The target is a DUF4296 domain-containing protein from Fodinibius.

Target sequence: MKWLSLLIFLLLLSTSSCSENPSKPDQLIKEDKYIDLMVELQLVRSYGETNSLDSLTVDSLTDEIFQKYETTDSVFVQSHNYYQQFPEKQLSRIEKAIERLKMDQVSDTTKQDTTTN

Starting binder sequence: DENEIIFNFFAPLIKKLMKEAKELAKSGGGKKSAEIKKILKKAKKLKKASKKFKAAAKEYVSSPSYKRMRKRQ

The predicted pose of the binder on its target:
């Protein structure tokens, strides 16, 4: 019965409403800005650990970063929880963060030729 | 716990993937081995990238460029 196969196929199509898009937070930080925040926050952590800074100082530096990027810790955590639900893309974001760290170092060590700051 | 998320970006995701692989191994009885391998490969790549990220940041904060930036602040 060909029409019965069509009905079964149509039923399968209606069950494909399992679009499992994770809920975006209302204030999702844009991906490029989110990557910059990952870099900045990791730098504060490494700086605090290397220099044995107390937690109050690290918190102050962290607040300065969130203010600079016009966001909050709560909005960052919500955005992070969203982005981490995509492991392959999160891997790509980590790789971009690493590249930004390396580019900043290389740029500083080679800029002596042309800059008059 | 929010501080842990802010300063340990990748640990929760790696732990979640390892837990998913463990649960799949318990329920699948071996039929899920290819799916388990994909999950473990993702976790391994994330762990390796997380180590590289932390190492790059540690190197940068010890660099002259970062020390100059901190002194300008």
């Amino acid at each position: 019965m060909k029409w019965l196969s069509l009905l079964i196929f149509l039923l399968l199509l209606s069950t494909s409403s399992c679009s499992e898009n994770p809920s975006k937070p209302d204030q999702l930080i844009k991906e490029d800005k989110y990557i910059d925040l990952m870099v900045e926050l990791q730098l504060v952590r490494s700086y605090g650990e290397t220099n044995s800074l107390d937690s109050l100082t690290v918190d102050s530096l962290t607040d300065e970063i969130f203010q600079k990027y016009e966001t909050t810790d709560s909005v960052f955590v919500q955005s992070h929880n969203y982005y981490q639900q995509f492991p392959e893309k999160q891997l790509s974001r980590i790789e971009k963060a690493i590249e930004r760290l390396k580019m900043d170092q290389v740029s500083d060590t080679t800029k002596q030729d042309t800059t008059t700051n | 716990d929010e501080n842990e998320i802010i300063f340990n970006f990748f640990a929760p995701l790696i732990k979640k993937l390892m837990k998913e692989a463990k649960e799949l191994a318990k329920s699948g009885g071996g039929k899920k081995s290819a799916e388990i391998k994909k999950i473990l490969k993702k976790a391994k790549k994330l762990k390796k990238a997380s180590k590289k990220f932390k190492a790059a940041a540690k190197e940068y904060v010890s660099s002259p460029s970062y020390k100059r930036m901190r002194k300008r602040q």

All structures and binding effects described here are model predictions, and experiments might show something different.

The first variant, V61→K/Y66→W, alters two binder residues that share a patch: V61 rests on the target's L43, S46 and Y47, and Y66 on L43 and Y47. The modelled interaction gets weaker, so the starting sequence remains the working design. K61 only grazes target Q105, while W66 keeps Y47 but trades L43 for the target's L61. A charged lysine probably suits this largely nonpolar patch poorly, though the larger ring may share the blame.

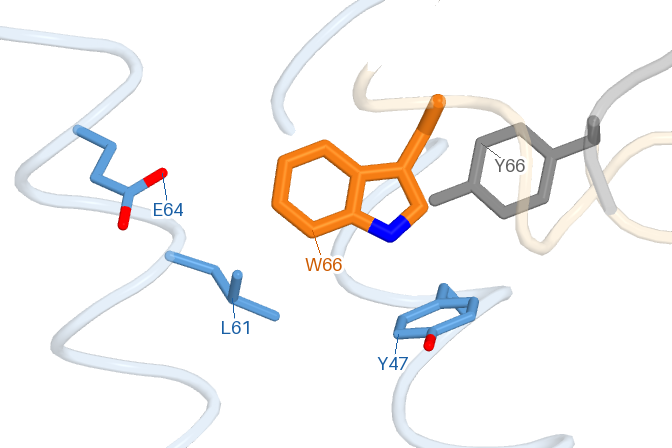
Y66→W with target Y47, L61 and E64, the old binder laid onto the new pose; the old side chain is gray, the new one orange and target residues blue. Only one of the repeated predictions is pictured each time, with dashes for its possible hydrogen bonds; the text goes by what most predictions agree on, which may be fewer bonds.

S65→N changes a serine in the binder's fourth helix that touches target D108. Predicted binding stays about the same, and the swap is set aside. Asparagine still meets D108, suggesting that either small polar residue fits. Elsewhere, binder Y60 gains a hydrogen bond to target D104, and binder R68 loses its salt bridge with D108.

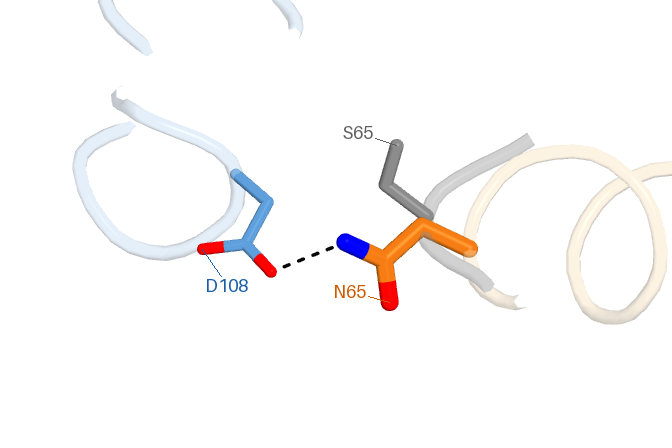
S65→N beside target D108.

In the second helix, L17→M replaces a leucine lying against target P87. The modelled interaction is essentially unchanged, and leucine stays. Methionine makes the same contact, as might be expected of a nonpolar side chain of similar size.

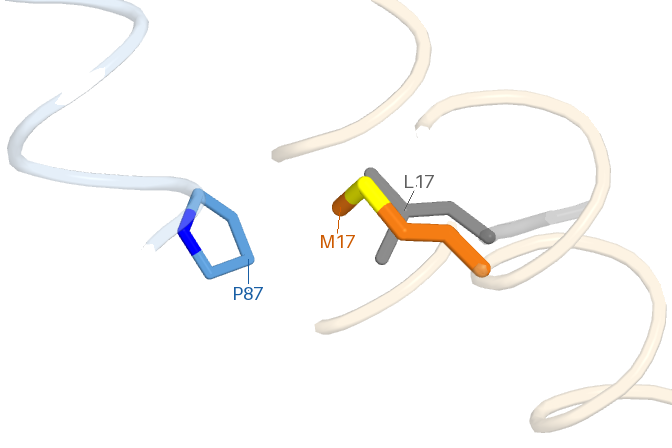
L17→M beside target P87.

F53→W enlarges a third-helix ring surrounded by the target's M38, V39, Q42, I94, A97, I98 and L101. This variant is expected to be a weaker binder and is dropped. Tryptophan reaches the same residues, but binder A56 loses touch with L101. The extra bulk may prop the helix slightly away from the target.

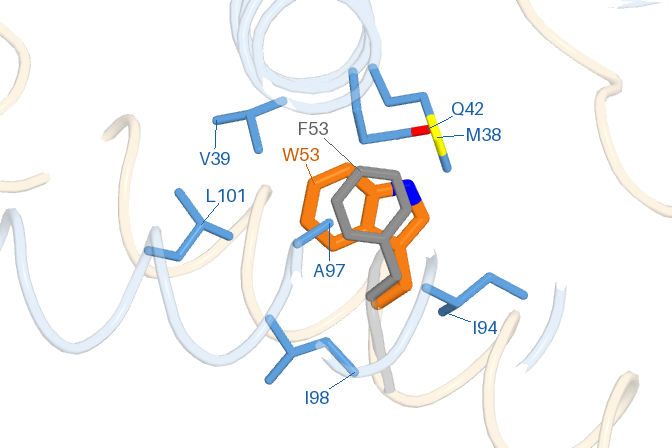
F53→W among target M38, V39, Q42, I94, A97, I98 and L101.

F53→I/E59→R puts a smaller side chain in that pocket and replaces a glutamate that skims target Q105. The modelled interaction gets weaker, and neither swap is kept. I53 retains only the target's Q42, I98 and L101, while R59 remains as peripheral as the glutamate was. An underfilled pocket is the likeliest cause, although the two swaps are not tested separately.

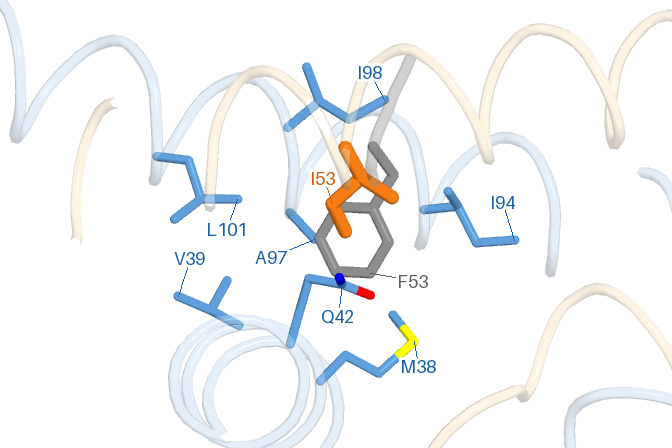
F53→I among target M38, V39, Q42, I94, A97, I98 and L101.

E2→D/L46→R shortens an acid near the like-charged target D73 and replaces a third-helix leucine resting on target L91. The result is expected to be a weaker binder and is discarded. D2 has no steady partner. R46 leaves L91 to form a salt bridge with target E88 and a hydrogen bond to the backbone of P87, while binder L13 and A49 lose packing. The new polar links apparently do not repay the lost nonpolar contact.

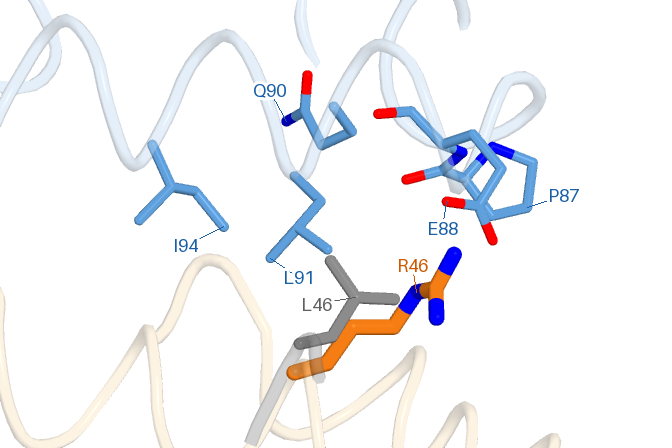
L46→R with target P87, E88, Q90, L91 and I94.

N8→D/L46→M changes the same leucine along with a loop asparagine that hydrogen-bonds to target R45. Predicted binding holds level, and the working design stands. D8 hardly meets R45 despite their opposite charges, whereas M46 spreads over the target's Q90, L91 and I94. A loss at one site may offset a gain at the other.

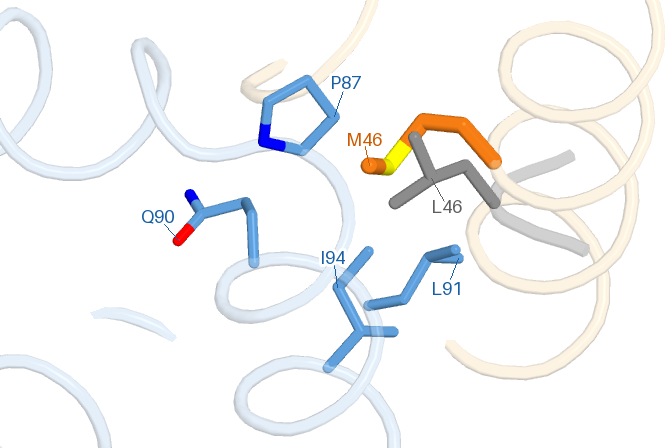
L46→M with target P87, Q90, L91 and I94.

A49→R/A57→W replaces two third-helix alanines, which face the target's I94 and Q42 respectively. The modelled interaction gets far weaker, and the pair is rejected. The binder can no longer be placed reliably, so no new contacts can be described. A plausible explanation is that the helix lies too close to the target to accommodate both large side chains.

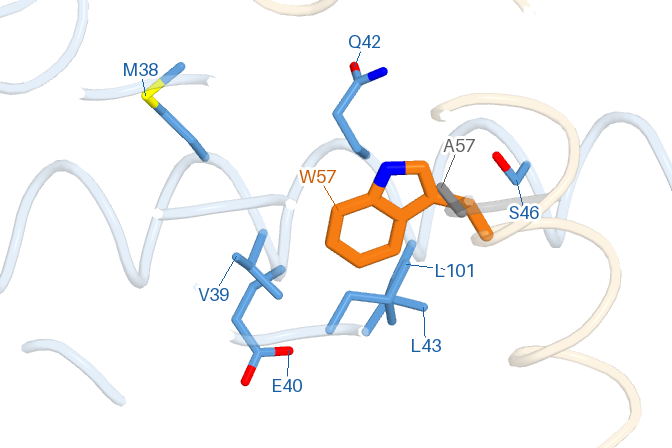
A57→W with target M38, V39, E40, Q42, L43, S46 and L101.

I6→M/K58→R alters a first-helix isoleucine touching the target's L41 and F66, and a third-helix lysine that brushes target S46. This variant is expected to be a stronger binder and becomes the working design. M6 has no steady contact, and R58 only skims target S46 and T50. Binder F9 gains a backbone hydrogen bond to target Q84, while binder R68 loses its salt bridge. The loop may settle more favorably, but the contacts do not clearly explain the gain or assign it to either swap.

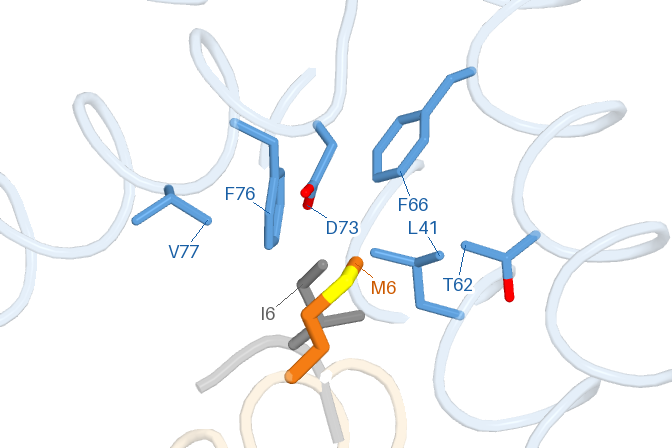
I6→M with target L41, T62, F66, D73, F76 and V77.

K42→M replaces a third-helix lysine that lies against target E88 and forms a salt bridge with it. The modelled interaction gets stronger, and the swap is carried forward. Methionine still touches E88 and also covers target P87. Exposed salt bridges often contribute little because water competes for both charges, so nonpolar contact with the proline ring is probably worth more here.

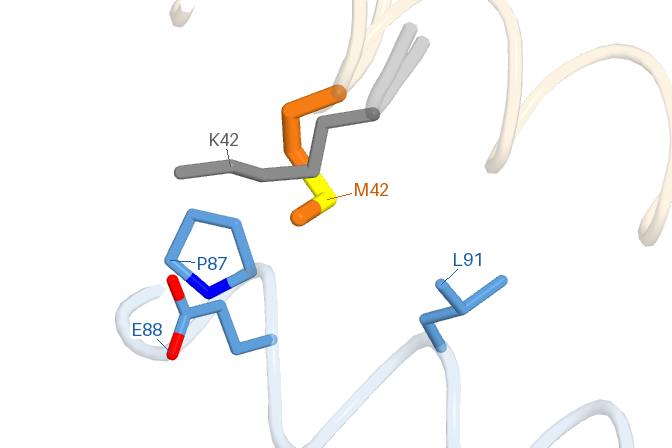
K42→M with target P87, E88 and L91.

F9→M/K67→Q pairs a loop swap with one in the fourth helix. Binder F9 sits against the target's L41, Q42 and H80, with backbone hydrogen bonds to H80 and Q84; binder K67 has no lasting contact. A stronger binder is expected, and both swaps join the working design. M9 preserves those interactions and adds target M38, binder M6 now reaches target F66, and Q67 just brushes target Y47 and N51. Flexible methionine may fit this hollow better than a rigid ring, though its effect is not isolated.

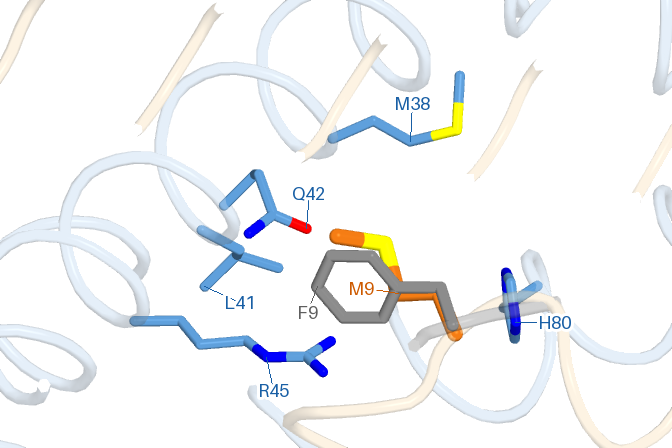
F9→M among target M38, L41, Q42, R45 and H80.

M42→F/A56→F puts rings at two third-helix sites, one touching the target's P87 and E88 and the other L101. The modelled interaction gets weaker, so both are left behind. F42 adds target L91, and F56 moves to target I98 and K102. Farther away, binder M6 loses target F66, and binder F7 loses its hold on target R45. The added bulk may shift the binder, gaining local contact at the first helix's expense.

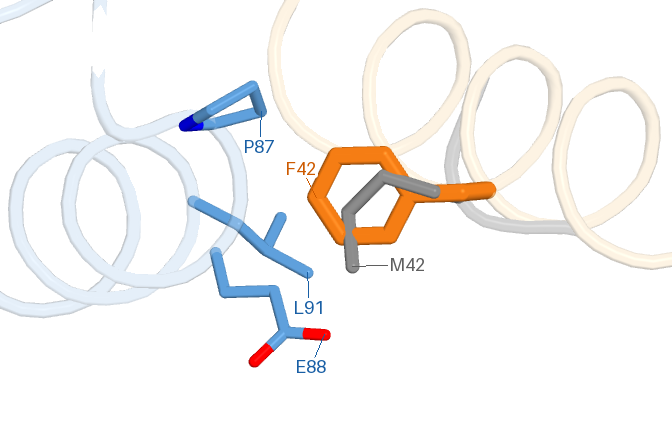
M42→F with target P87, E88 and L91.

K52→E/S65→A reverses the charge of a lysine now resting on target I98 and removes a hydroxyl now hydrogen-bonded to target D108. Little changes in predicted binding, and the variant is not adopted. E52 keeps I98 and forms a salt bridge with target K102, while A65 touches D108 without the hydrogen bond. These effects may cancel, or both may be small.

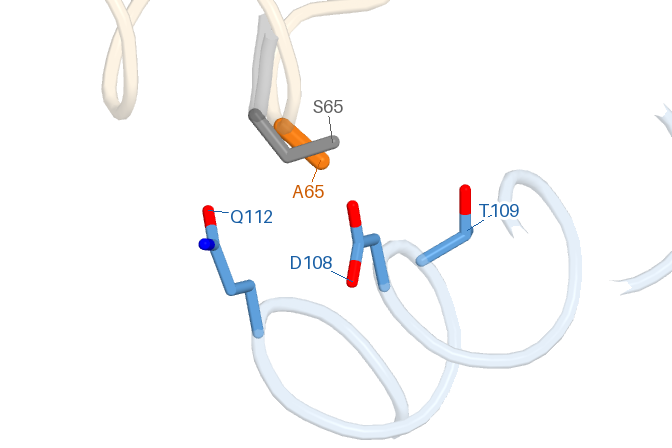
S65→A with target D108, T109 and Q112.

N3→R/L46→I changes a first-helix asparagine with no steady partner and the leucine on target L91. The modelled interaction is about as strong as before, leaving the working design in place. R3 forms salt bridges with the target's D59, D63 and D73, and I46 touches target P87 as well as L91. The cost of immobilizing arginine and stripping away its water may absorb the benefit of pairing its charge.

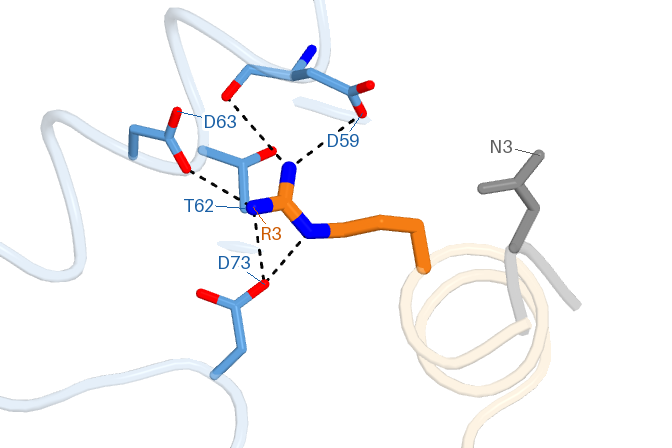
N3→R with target D59, T62, D63 and D73.

E2→I/K52→E replaces a glutamate that now lacks a stable contact and again reverses the charge beside target I98. The variant is expected to bind about equally well and is not kept. I2 settles against the target's F66, D73 and F76, E52 again pairs with target K102, and binder M6 moves from F66 to target V44 and R45. The first helix seems to rearrange its packing without a net gain.

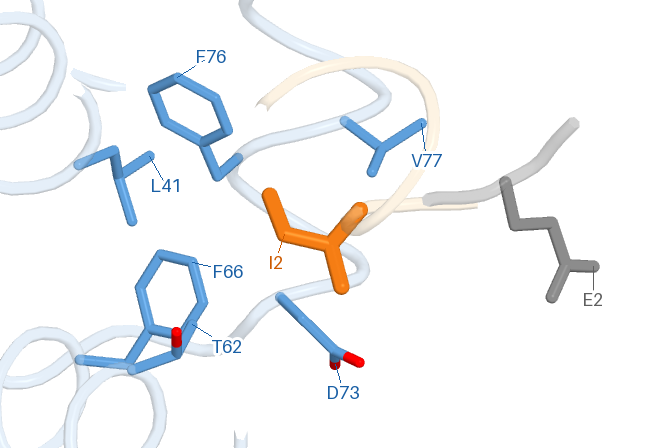
E2→I with target L41, T62, F66, D73, F76 and V77, the old binder laid onto the new pose.

K54→E/Q67→L changes a third-helix lysine close to the like-charged target R45 and a glutamine at the fringe of target Y47 and N51. Predicted binding is much the same, and neither swap is retained. The like-charge pairing disappears, but E54 only grazes target Q42 and S46, and L67 scarcely meets Y47. Both positions may be too peripheral to matter much.

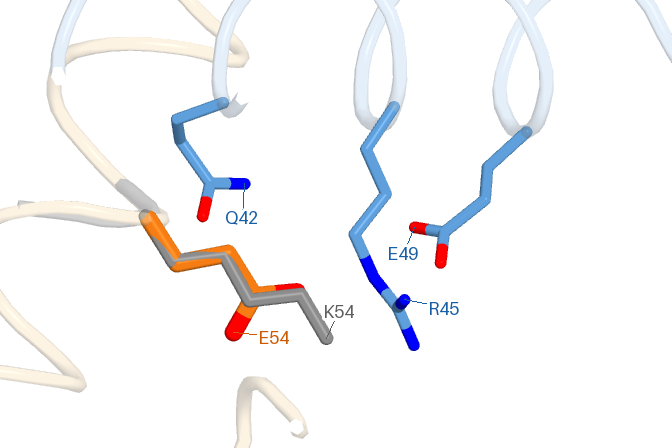
K54→E with target Q42, R45 and E49.

In F7→L/E59→S, the first-helix phenylalanine lies against the target's R45 and V58 and makes a backbone hydrogen bond to R45, while the glutamate skims target Q105. This variant is expected to be a far weaker binder and is dropped. L7 hardly reaches R45, S59 has no steady partner, and binder Y60 loses a hydrogen bond to target D108. Since E59 made so little contact, losing the ring that braces the first helix is the more likely cause.

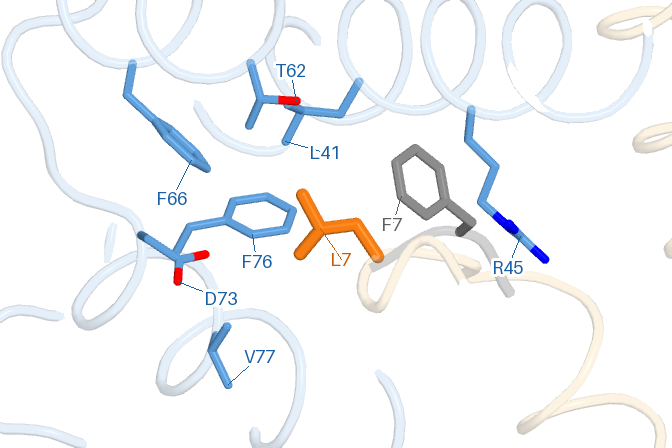
F7→L with target L41, R45, T62, F66, D73, F76 and V77.

A49→R/R70→Q changes the alanine on target I94 and a fourth-helix arginine on target Y47. The modelled interaction gets weaker, and the working design is unchanged. R49 keeps I94, adds target L91 and forms a salt bridge with E95, while Q70 still touches Y47, so the contacts do not explain the loss. Both variants containing R49 fare worse, which hints that a small residue suits this site.

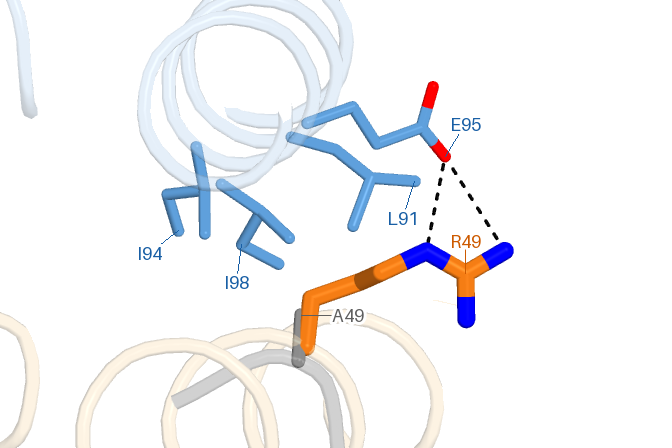
A49→R with target L91, I94, E95 and I98.

K52→L/Y66→I replaces the lysine on target I98 and the tyrosine on target L43 and Y47. A weaker binder is expected, and the swaps are set aside. L52 makes only glancing contact with I98, I66 leaves its patch for target D108, and binder F7 loses its hydrogen bond to target R45. Isoleucine probably cannot span the patch as tyrosine does, though either swap could contribute.

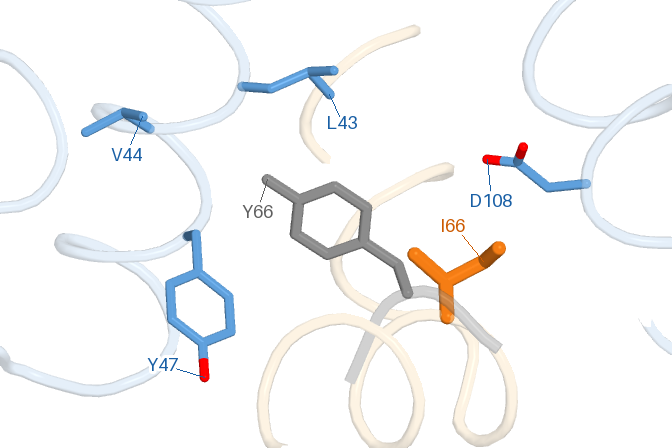
Y66→I with target L43, V44, Y47 and D108.

The best design overall carries I6→M/F9→M/K42→M/K58→R/K67→Q. It is expected to be a far stronger binder than the starting sequence, and its interface is predicted with confidence.

Final binder sequence: DENEIMFNMFAPLIKKLMKEAKELAKSGGGKKSAEIKKILKMAKKLKKASKKFKAAAREYVSSPSYQRMRKRQ

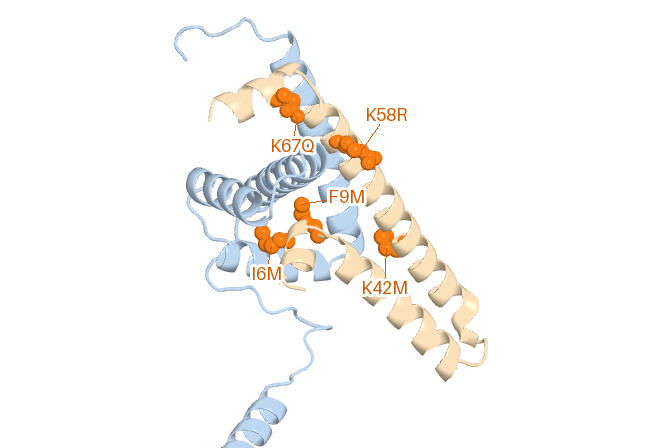
The final complex, with the target pale blue, the binder pale orange and the side chains that differ from the start as orange spheres.

The predictions favor a binder that covers this target's nonpolar surfaces with side chains of closely matched size. At the center, binder position 53 does best with phenylalanine, against the target's M38, V39, Q42, A97, I98 and L101. On the flanks, the models favor keeping the aromatic F7 on target R45 and V58, and V61 and Y66 on target L43 and Y47. Binder F10 and Y60 also make broad contacts, although no swap tests them.

Flexible nonpolar residues suit several surrounding sites. The clearest case is methionine at binder position 42, beside target P87; methionines at 6 and 9 have support only as parts of paired swaps. Position 46 appears to accept leucine, methionine or isoleucine, and positions 49, 56 and 57 seem best left small.

The predictions argue against crowding those alanine sites, putting a charge at binder position 46 or 61, or exchanging the rings at 7, 53 and 66 for smaller aliphatic groups. No variant that adds a salt bridge improves predicted binding, so nonpolar fit is the better guide for this target.